The starting design is a nanobody modelled against an acyl-CoA thioesterase from Sphingomonadales, possibly a single domain of the enzyme. Every structure and binding effect here is a model's prediction, and none is an experimental finding.

The target: MGHVNNSVYLRWVQDAVVDYWQSVAPKEAVARHLWVAMKHEITYLKPSFLQDVVVADVVAEKVEGARAFFTTVVKRGEEVVSEIRSCWCCLDATSLRPVRLARDIAARFVGD

The starting nanobody: QVQLQESGGGLVQPGGSLRLSCAASGDTSSINLMGWYRQAPGHQRELVAVKNRYGSAYYTESVKGRFTISRDNARKMVYLQMNSLKPEDTAVYYCNALPVRLGPSSIRLEFYWGQGTQVTVSS

Structure prediction before any mutation:
Amino acid sequence: MGHVNNSVYLRWVQDAVVDYWQSVAPKEAVARHLWVAMKHEITYLKPSFLQDVVVADVVAEKVEGARAFFTTVVKRGEEVVSEIRSCWCCLDATSLRPVRLARDIAARFVGD
Amino acid sequence: QVQLQESGGGLVQPGGSLRLSCAASGDTSSINLMGWYRQAPGHQRELVAVKNRYGSAYYTESVKGRFTISRDNARKMVYLQMNSLKPEDTAVYYCNALPVRLGPSSIRLEFYWGQGTQVTVSS
């Protein structure tokens, strides 16, 4: 078992996604919404050690209703060593129930 | 570019304490996560403790209750207070910082490491 503990990768990605949301969304939207990671699917393409990783690229693929989808590629230099597919759910900060993200806010999140 | 400089390593007896420091310089405004990893000879580098810029911290199980990570965001510093040290804590300790760069629909995490500081716990 020569692979890095995948919980470390997920912690990095989860913190980065939250930071991204806070940077692109209006302050009112940030205050009214919470994000919960629902699923991460990791595919190990090549053996790697933790110190070998140089870059992780996270791409916001789409937003559908209350859900946002991301793909992350983890790289050793230019070489992709792992791929992560993630689904996040947007919750109303008060009720804690899923809430559809308004189209104009969703466009900021995925760069439309 | 981020540069990381560790200090505070050394030789200590079992049960002793050390405080590691790490200073970040360069393009530090986008750093979210900072932390400490360690590597003993013949072993893989392992996470010890991390803390994000919002104050949330995580510790690997073997150091909980003995080690404390703290962070000074204004000075771009991260610290590791290591108490009740054991021979199995002997390792090179590495500072790590994770800047986050934002694109139109993408996020790039860049990984930076310090050169390491030796901690040796021996009777």
């Amino acid at each position: 078992m020569g692979h890095v503990n995948n919980s470390v990768y997920l912690r990095w990605v989860q913190d980065a996604v939250v930071d991204y949301w806070q940077s692109v969304a209006p302050k009112e939207a940030v205050a009214r919404h919470l994000w919960v990671a629902m699923k991460h699917e990791i595919t190990y393409l090549k053996p790697s050690f933790l110190q070998d990783v140089v870059v992780a690229d996270v791409v916001a693929e789409k937003v559908e209703g209350a859900r946002a989808f991301f793909t992350t590629v983890v790289k050793r230099g230019e070489e992709v060593v792992s791929e992560i597919r993630s689904c996040w759910c947007c919750l109303d900060a008060t009720s804690l129930r899923p809430v559809r993200l308004a189209r104009d806010i969703a466009a900021r999140f995925v760069g439309d | 570019q981020v540069q990381l400089q560790e200090s505070g390593g050394g030789l200590v007896q079992p049960g002793g304490s050390l405080r590691l420091s790490c200073a970040a310089s360069g393009d530090t405004s986008s750093i979210n996560l900072m932390g400490w990893y360690r590597q003993a000879p013949g072993h893989q580098r392992e996470l010890v403790a991390v803390k994000n810029r919002y104050g949330s911290a995580y510790y690997t199980e073997s150091v909980k209750g003995r080690f404390t990570i703290s962070r000074d965001n204004a000075r771009k510093m991260v610290y590791l207070q290591m108490n009740s040290l054991k021979p199995e804590d002997t390792a090179v300790y590495y500072c790590n910082a994770l800047p986050v760069r934002l694109g139109p629909s993408s996020i790039r995490l860049e990984f930076y490491w310090g050169q390491g500081t030796q901690v040796t716990v021996s009777s």

Numbering runs sequentially along each chain, without an antibody scheme, and residues are the binder's unless assigned to the target. CDR3 pairs its backbone with the target strand running from Val54 to Ala60, and rests Ile107, Leu109 and Phe111 on nonpolar side chains of that strand and a neighbouring helix. CDR2 meets the target's Arg11 and Asp19, and the framework its Leu50 and Gln51. Each round modifies the parent, the best design so far.

Is p.Asn32Phe with p.Leu33Tyr, both in CDR1, an upgrade or a downgrade? A predicted downgrade. The original residues only graze the target helix. Phe32 now leans on the target's Asp19, while Tyr33 meets its Trp12 and hydrogen-bonds to its Asp15. These added contacts do not explain the decline.

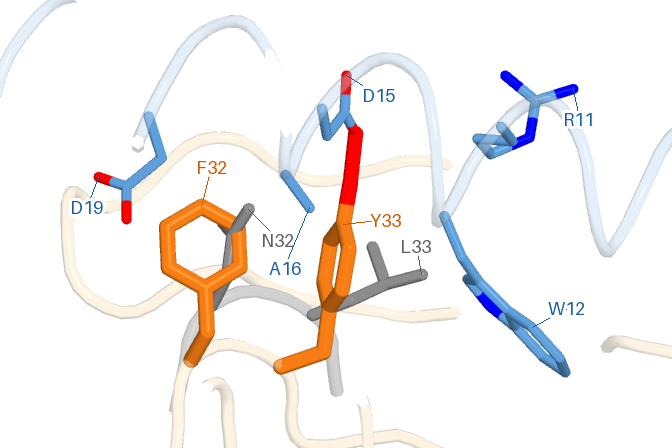
p.Leu33Tyr and p.Asn32Phe, with old side chains gray, new ones orange, and target residues including Trp12, Asp15 and Asp19 blue. Throughout, dashed lines are the polar contacts of just the one model drawn; the discussion ignores those that don't recur across predictions.

How would you characterise p.Asn52Thr and p.Arg53Lys in CDR2, with p.Phe111Asn in CDR3? Very unfavourable: predicted binding suffers badly. In the parent, Asn52 skims the target's Asp15, Arg53 forms a salt bridge with its Asp19, and Phe111 covers its Trp12 and strand. The variant has no reliable placement, and we cannot single out one replacement.

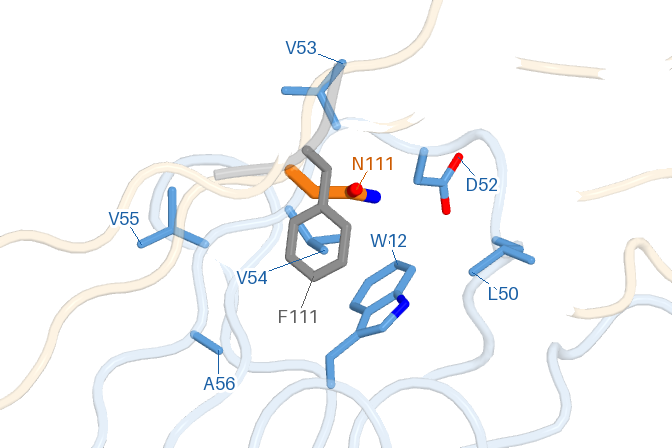
p.Phe111Asn with the target's Trp12, Leu50 and Val53 to Ala56.

Could you tell me whether p.Tyr58Phe in CDR2 with p.Leu109Arg in CDR3 improves affinity? No, predicted affinity drops steeply, and the position of the binder becomes uncertain. Tyr58 lay against the target's Arg11, and Leu109 among its Trp12, Ala16 and Ala56. Burying a charge in that nonpolar patch is plausibly costlier than losing a hydroxyl.

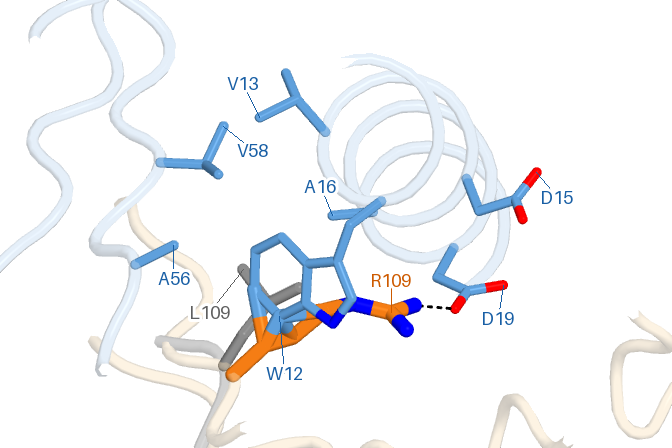
p.Leu109Arg with the target's Trp12, Ala16 and Ala56.

Suppose I claim that p.Asn32Tyr in CDR1 with p.Tyr54Gly in CDR2 binds about as well as the parent: true or false? False; it is predicted to bind worse. Tyr32 makes fuller contact with the target's Asp19, but Gly54 cannot supply the old hydrogen bond to it, and Arg53 loses its salt bridge. Leaving that carboxylate short of partners may be the cost.

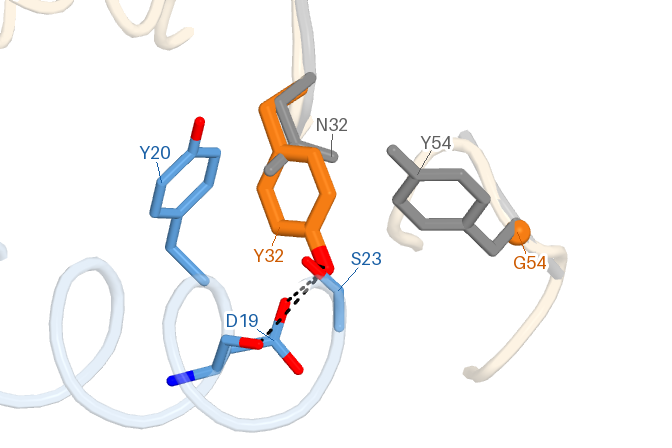
p.Asn32Tyr and p.Tyr54Gly near the target's Asp19, Tyr20 and Ser23, with the old binder laid onto the new pose.

What is your verdict on p.Pro104Ala with p.Ser106Glu in CDR3: tighter, looser or the same? Much looser, by prediction. The backbone of Pro104 hydrogen-bonded to the target's Tyr20, and Ser106 brushed its Val58 and Val59. With no dependable pose, we can only guess that glutamate suits those valines poorly.

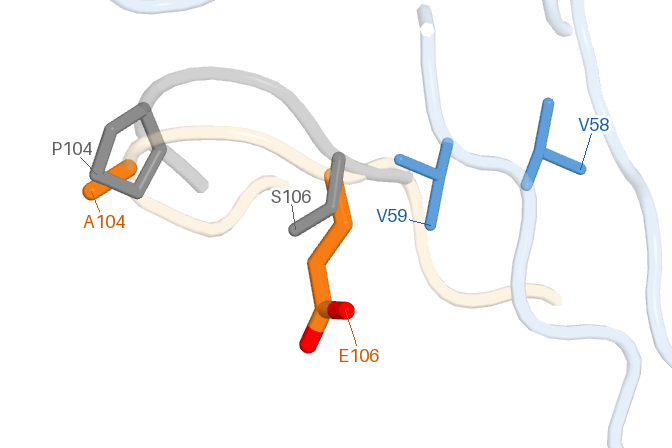
p.Ser106Glu and p.Pro104Ala with the target's Val58 and Val59.

Should we expect p.Gly103Asp with p.Pro104Ser, also in CDR3, to increase affinity? No; a large decrease is expected, and no convincing complex emerges. Gly103 hardly reached the target's Tyr20, but glycine allows backbone angles that other residues resist, which this loop may need.

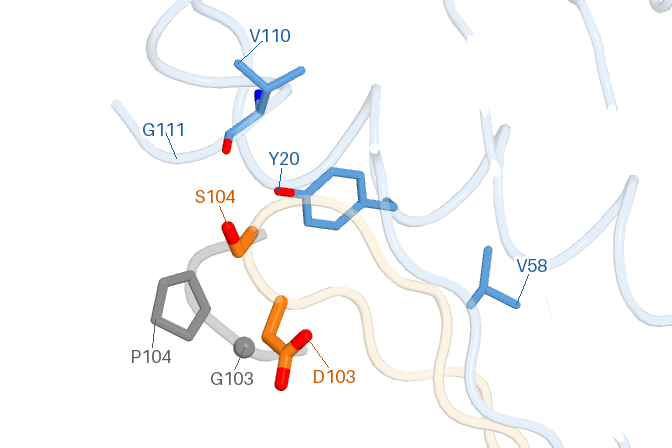
p.Pro104Ser and p.Gly103Asp laid onto the parent's pose, near the target's Tyr20, Val110 and Gly111.

Does p.Asn52Tyr in CDR2 with p.Gly103Tyr in CDR3 give an upgrade or a downgrade? A severe predicted downgrade. Large rings replace small residues that just touched the target's Asp15 and Tyr20, respectively, and the model cannot place the variant. Light contact need not mean spare room.

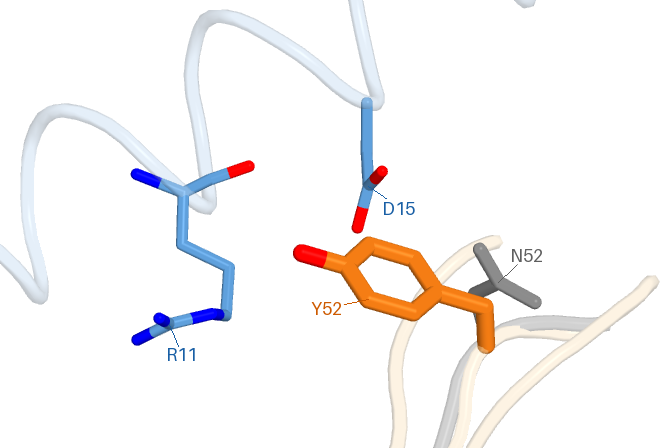
p.Asn52Tyr laid onto the parent's pose, beside the target's Arg11 and Asp15.

What effect do p.Ser105Asn, p.Ser106Asp and p.Arg108Tyr have together in CDR3? A strongly unfavourable one on predicted binding, with no trustworthy pose. Ser105 paired backbones with the target's Ala60, and Arg108 lay on its Val55 and formed a salt bridge with its Asp57. Removing that positive charge while adding a negative one nearby may disfavour strand pairing.

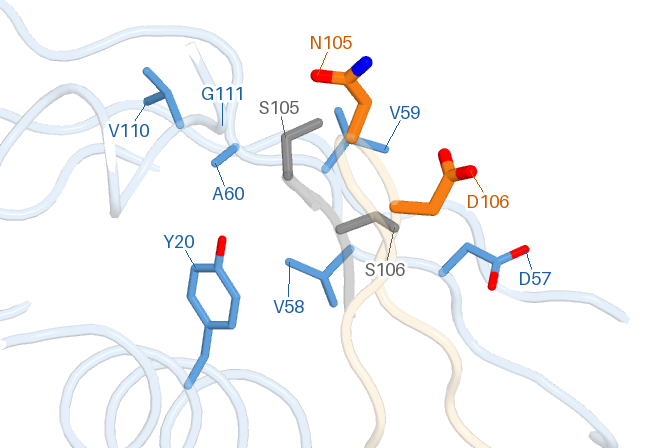
p.Ser105Asn and p.Ser106Asp laid onto the parent's pose, along the target's Asp57 to Ala60.

Would you tell me whether p.Leu98Arg, p.Leu102Tyr and p.Phe111Ile in CDR3 improve affinity? No, modelled affinity falls sharply and the docking is unresolved. Leu98 and Phe111 both touched the target's Trp12, and Leu102 its Tyr20. Arginine may be a poor substitute for compact leucine beside the tryptophan, though it is not tested alone.

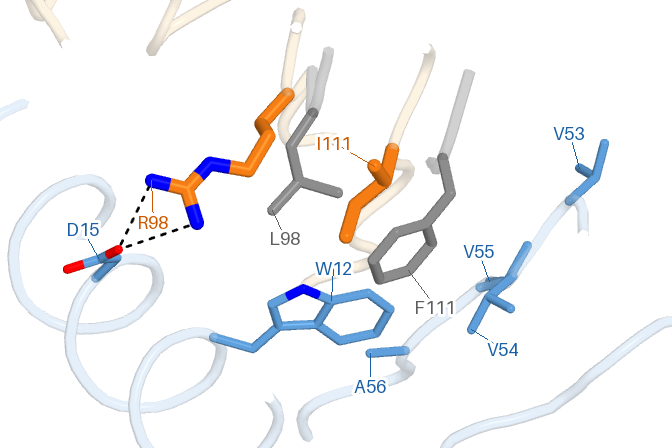
p.Phe111Ile and p.Leu98Arg with the target's Trp12, Asp15 and Val53 to Ala56.

True or false: p.Pro104Leu with p.Arg108Gly in CDR3 matches the parent? False; predicted binding is far worse, without a settled pose. Glycine offers neither the salt bridge to the target's Asp57 nor cover for its Val55, and its flexibility may loosen the paired strand.

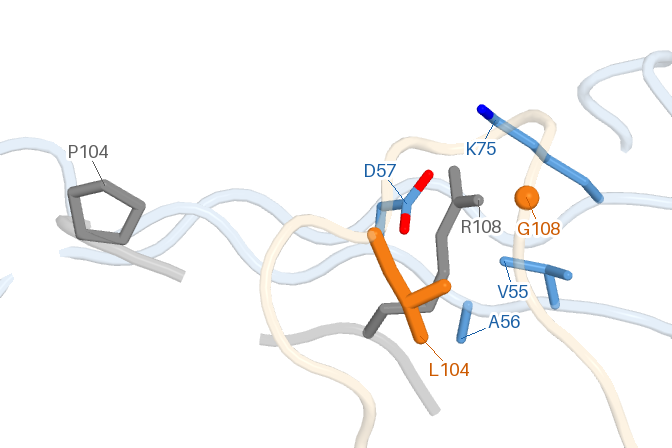
p.Pro104Leu and p.Arg108Gly laid onto the parent's pose, with the target's Val55, Asp57 and Lys75.

Is binding tighter, looser or the same with p.Ser106Leu and p.Arg108Leu in CDR3? Far looser in the prediction, which finds no secure placement. Leucines might seem suited to the target's strand valines, yet neither can pair with its Asp57. Loss of Arg108 is a recurring suspect, as is replacement of Ser106.

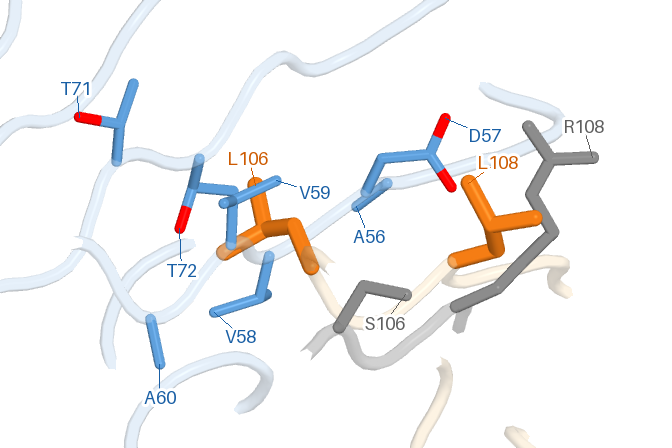
p.Arg108Leu and p.Ser106Leu laid onto the parent's pose, along the target's Ala56 to Ala60.

Is p.Ser30Arg in CDR1 with p.Pro104Arg in CDR3 expected to increase affinity? Yes, an increase is expected, and this variant becomes the parent. Ser30 had no lasting contact, whereas Arg30 forms a salt bridge with the target's Asp19. Arg104 gives up the backbone bond to the target's Tyr20 and only brushes the surface. The salt bridge is the likelier source of the gain, and proline is evidently dispensable.

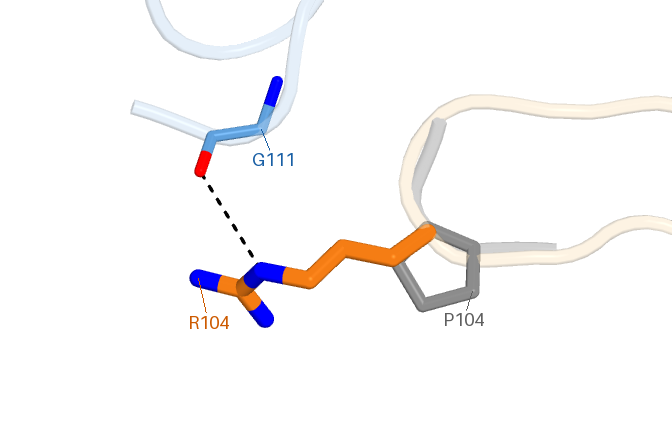
p.Pro104Arg beside the target's Gly111.

Do p.Leu98Tyr, p.Arg104Lys and p.Ile107Met in CDR3 make an upgrade or a downgrade? A large predicted downgrade. Tyr98 still meets the target's Trp12, and Lys104 loses arginine's light contacts. Met107 keeps the backbone bond to the target's Val58 and touches its Ala16, Val17 and Tyr20. Framework contacts with the target's Val8 and Phe49 disappear, hinting at a shifted fit, but the size of the loss is unexplained.

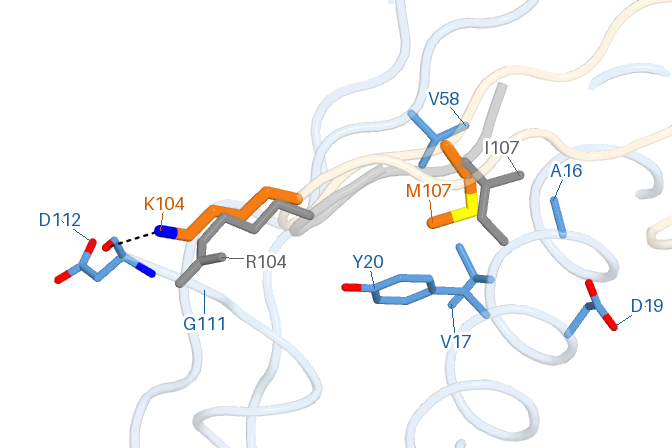
p.Ile107Met and p.Arg104Lys with the target's Ala16, Val17, Tyr20, Val58 and Gly111.

How would you describe p.Tyr58Trp in CDR2 with p.Phe111Asn in CDR3? Favourable: predicted binding improves, and both are carried forward. Either ring at 58 rests against the target's Arg11. Asn111 covers less of the strand than phenylalanine, but keeps the backbone pairing and adds hydrogen bonds to the backbone of the target's Leu50 and Val53. An amide appears to suit this edge, so the earlier failure involving Asn111 may reflect its CDR2 companions or the different parent.

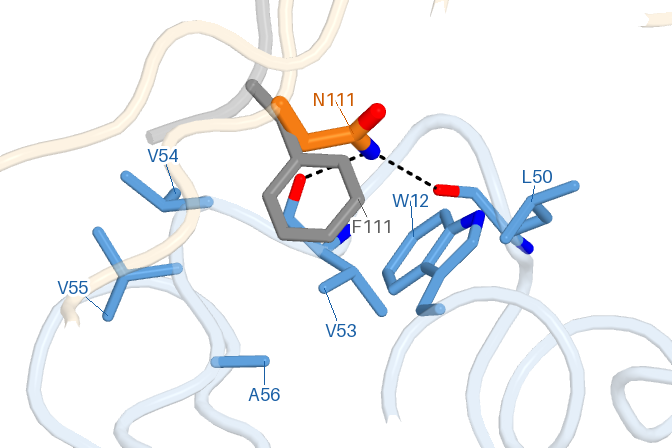
p.Phe111Asn with the target's Trp12, Leu50, Val53 and Val54.

Can you say whether p.Trp58Tyr in CDR2, with p.Leu102Phe and p.Ser105Gly in CDR3, improves affinity? Yes, predicted affinity improves, giving a new parent. The restored Tyr58 still meets the target's Arg11. Leu102 only grazed the target's Tyr20 and Ser23, while Phe102 lies against both and its Asp19. Gly105 loses serine's contacts with the target's Val110 but keeps backbone bonds to its Tyr20 and Ala60. Fuller coverage of the helix may explain the gain.

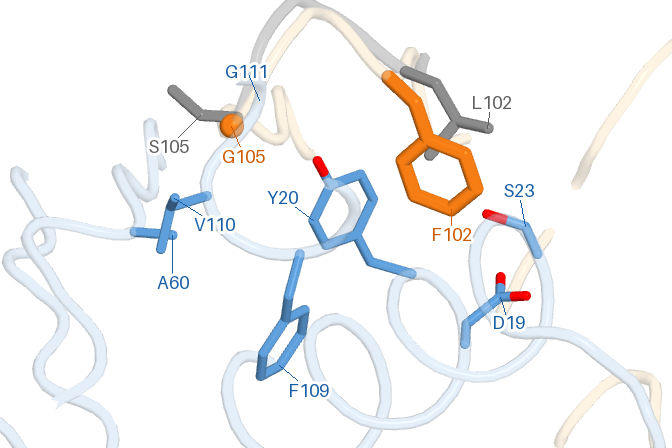
p.Ser105Gly and p.Leu102Phe with the target's Asp19, Tyr20, Ser23, Ala60 and Val110.

I claim that p.Arg30Asn in CDR1 with p.Tyr54Arg in CDR2 binds about as well as the parent: true or false? True, as modelled, and the parent stays. Position 30 loses its salt bridge to the target's Asp19, but Arg54 forms one in place of tyrosine's hydrogen bond, and Arg53 adds another. The positive charge can apparently come from either loop.

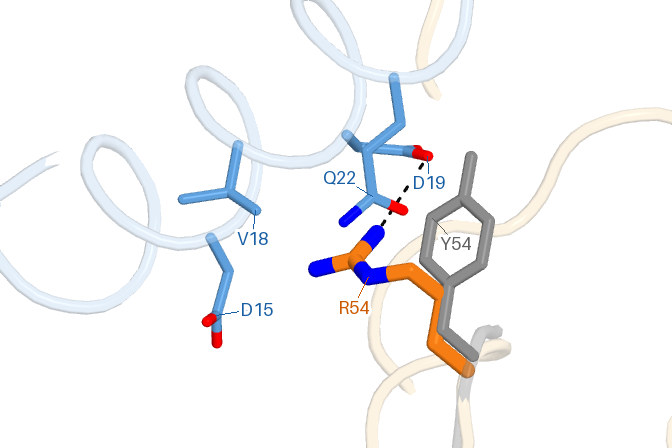
p.Tyr54Arg with the target's Val18, Asp19 and Gln22.

Tighter, looser or the same for p.Tyr54His in CDR2 with p.Arg104His in CDR3? About the same by prediction, so neither is kept. His54 preserves the hydrogen bond to the target's Asp19 and adds one to its Gln22. His104 stays against the target's Gly111 but drops arginine's bond to the backbone of its Asp112. These small changes may cancel.

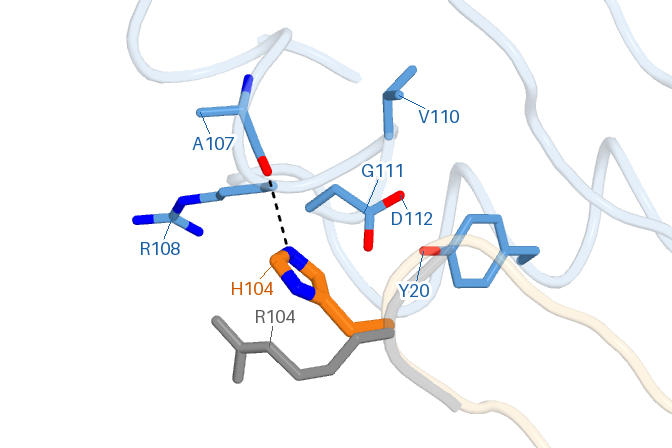
p.Arg104His with the target's Tyr20 and Val110 to Asp112.

Would you expect p.Arg30Gly in CDR1 with p.Arg108Pro in CDR3 to increase affinity? No; a large decrease is expected, with no credible pose. The arginines that paired with the target's Asp19 and Asp57 are both gone, and proline may also distort the binder's strand.

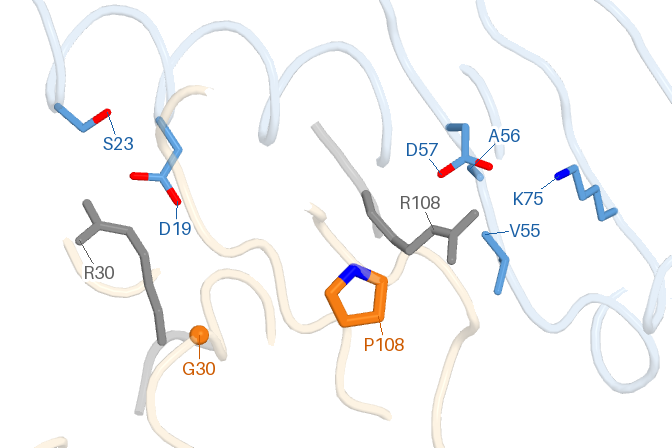
p.Arg108Pro and p.Arg30Gly laid onto the parent's pose, with the target's Asp19, Val55 and Asp57.

Is p.Tyr58His in CDR2, with p.Asn96Thr and p.Phe102Met in CDR3, an upgrade or a downgrade? A predicted downgrade. His58 adds a hydrogen bond to the target's Arg11, Thr96 loses a faint contact with its Trp12, and Met102 reaches the same residues as phenylalanine. Framework Tyr37 loses its hold on the target's Val8 and Trp12, which may contribute.

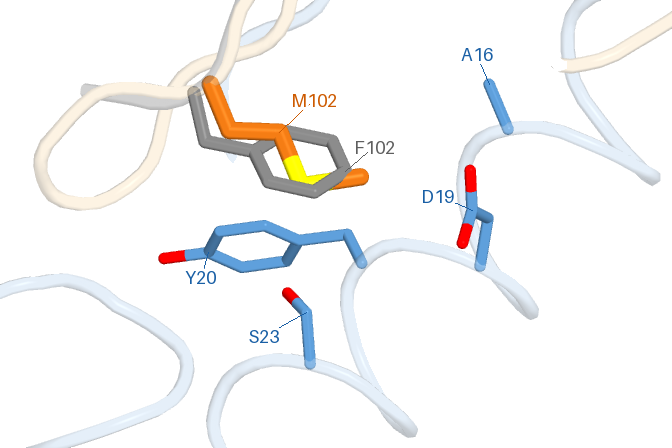
p.Phe102Met with the target's Asp19, Tyr20 and Ser23.

The best design therefore carries p.Ser30Arg, p.Leu102Phe, p.Pro104Arg, p.Ser105Gly and p.Phe111Asn. It is predicted to bind far better than the start, through a confidently modelled interface.

Its sequence: QVQLQESGGGLVQPGGSLRLSCAASGDTSRINLMGWYRQAPGHQRELVAVKNRYGSAYYTESVKGRFTISRDNARKMVYLQMNSLKPEDTAVYYCNALPVRFGRGSIRLENYWGQGTQVTVSS

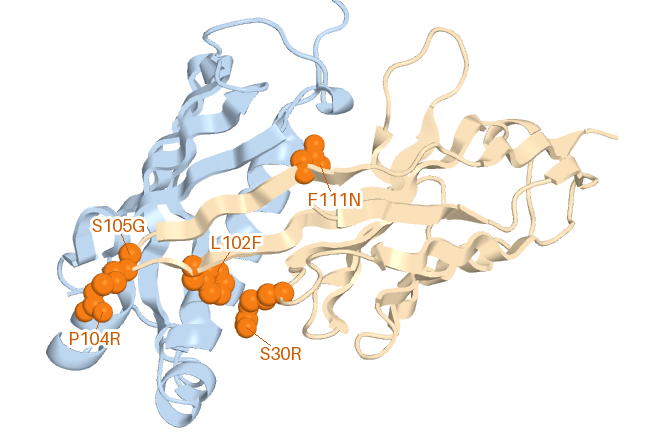
The whole final complex, with the target pale blue, the binder pale orange, and side chains that differ from the start as orange spheres.

What does this target want? The predictions favour a CDR3 that pairs with its strand through the backbone at 105, 107, 109 and 111. Nonpolar Leu98, Ile107 and Leu109 cover the target's Trp12, Ala16 and Val58 between them, Phe102 covers its Tyr20, and Asn111 hydrogen-bonds at the edge. The target's Asp19 suits a nearby arginine and a hydrogen-bond donor at 54, its Asp57 suits Arg108, and its Arg11 accepts tyrosine or tryptophan at 58. Framework Tyr37, Arg45 and Trp113 hold the target's Leu50 and Gln51.

The predictions discourage charge at 98 or 109, aromatic rings at 32, and replacing Asn52, Gly103, Ser106 or Arg108. Since every round changes several residues, these preferences remain inferences from combinations.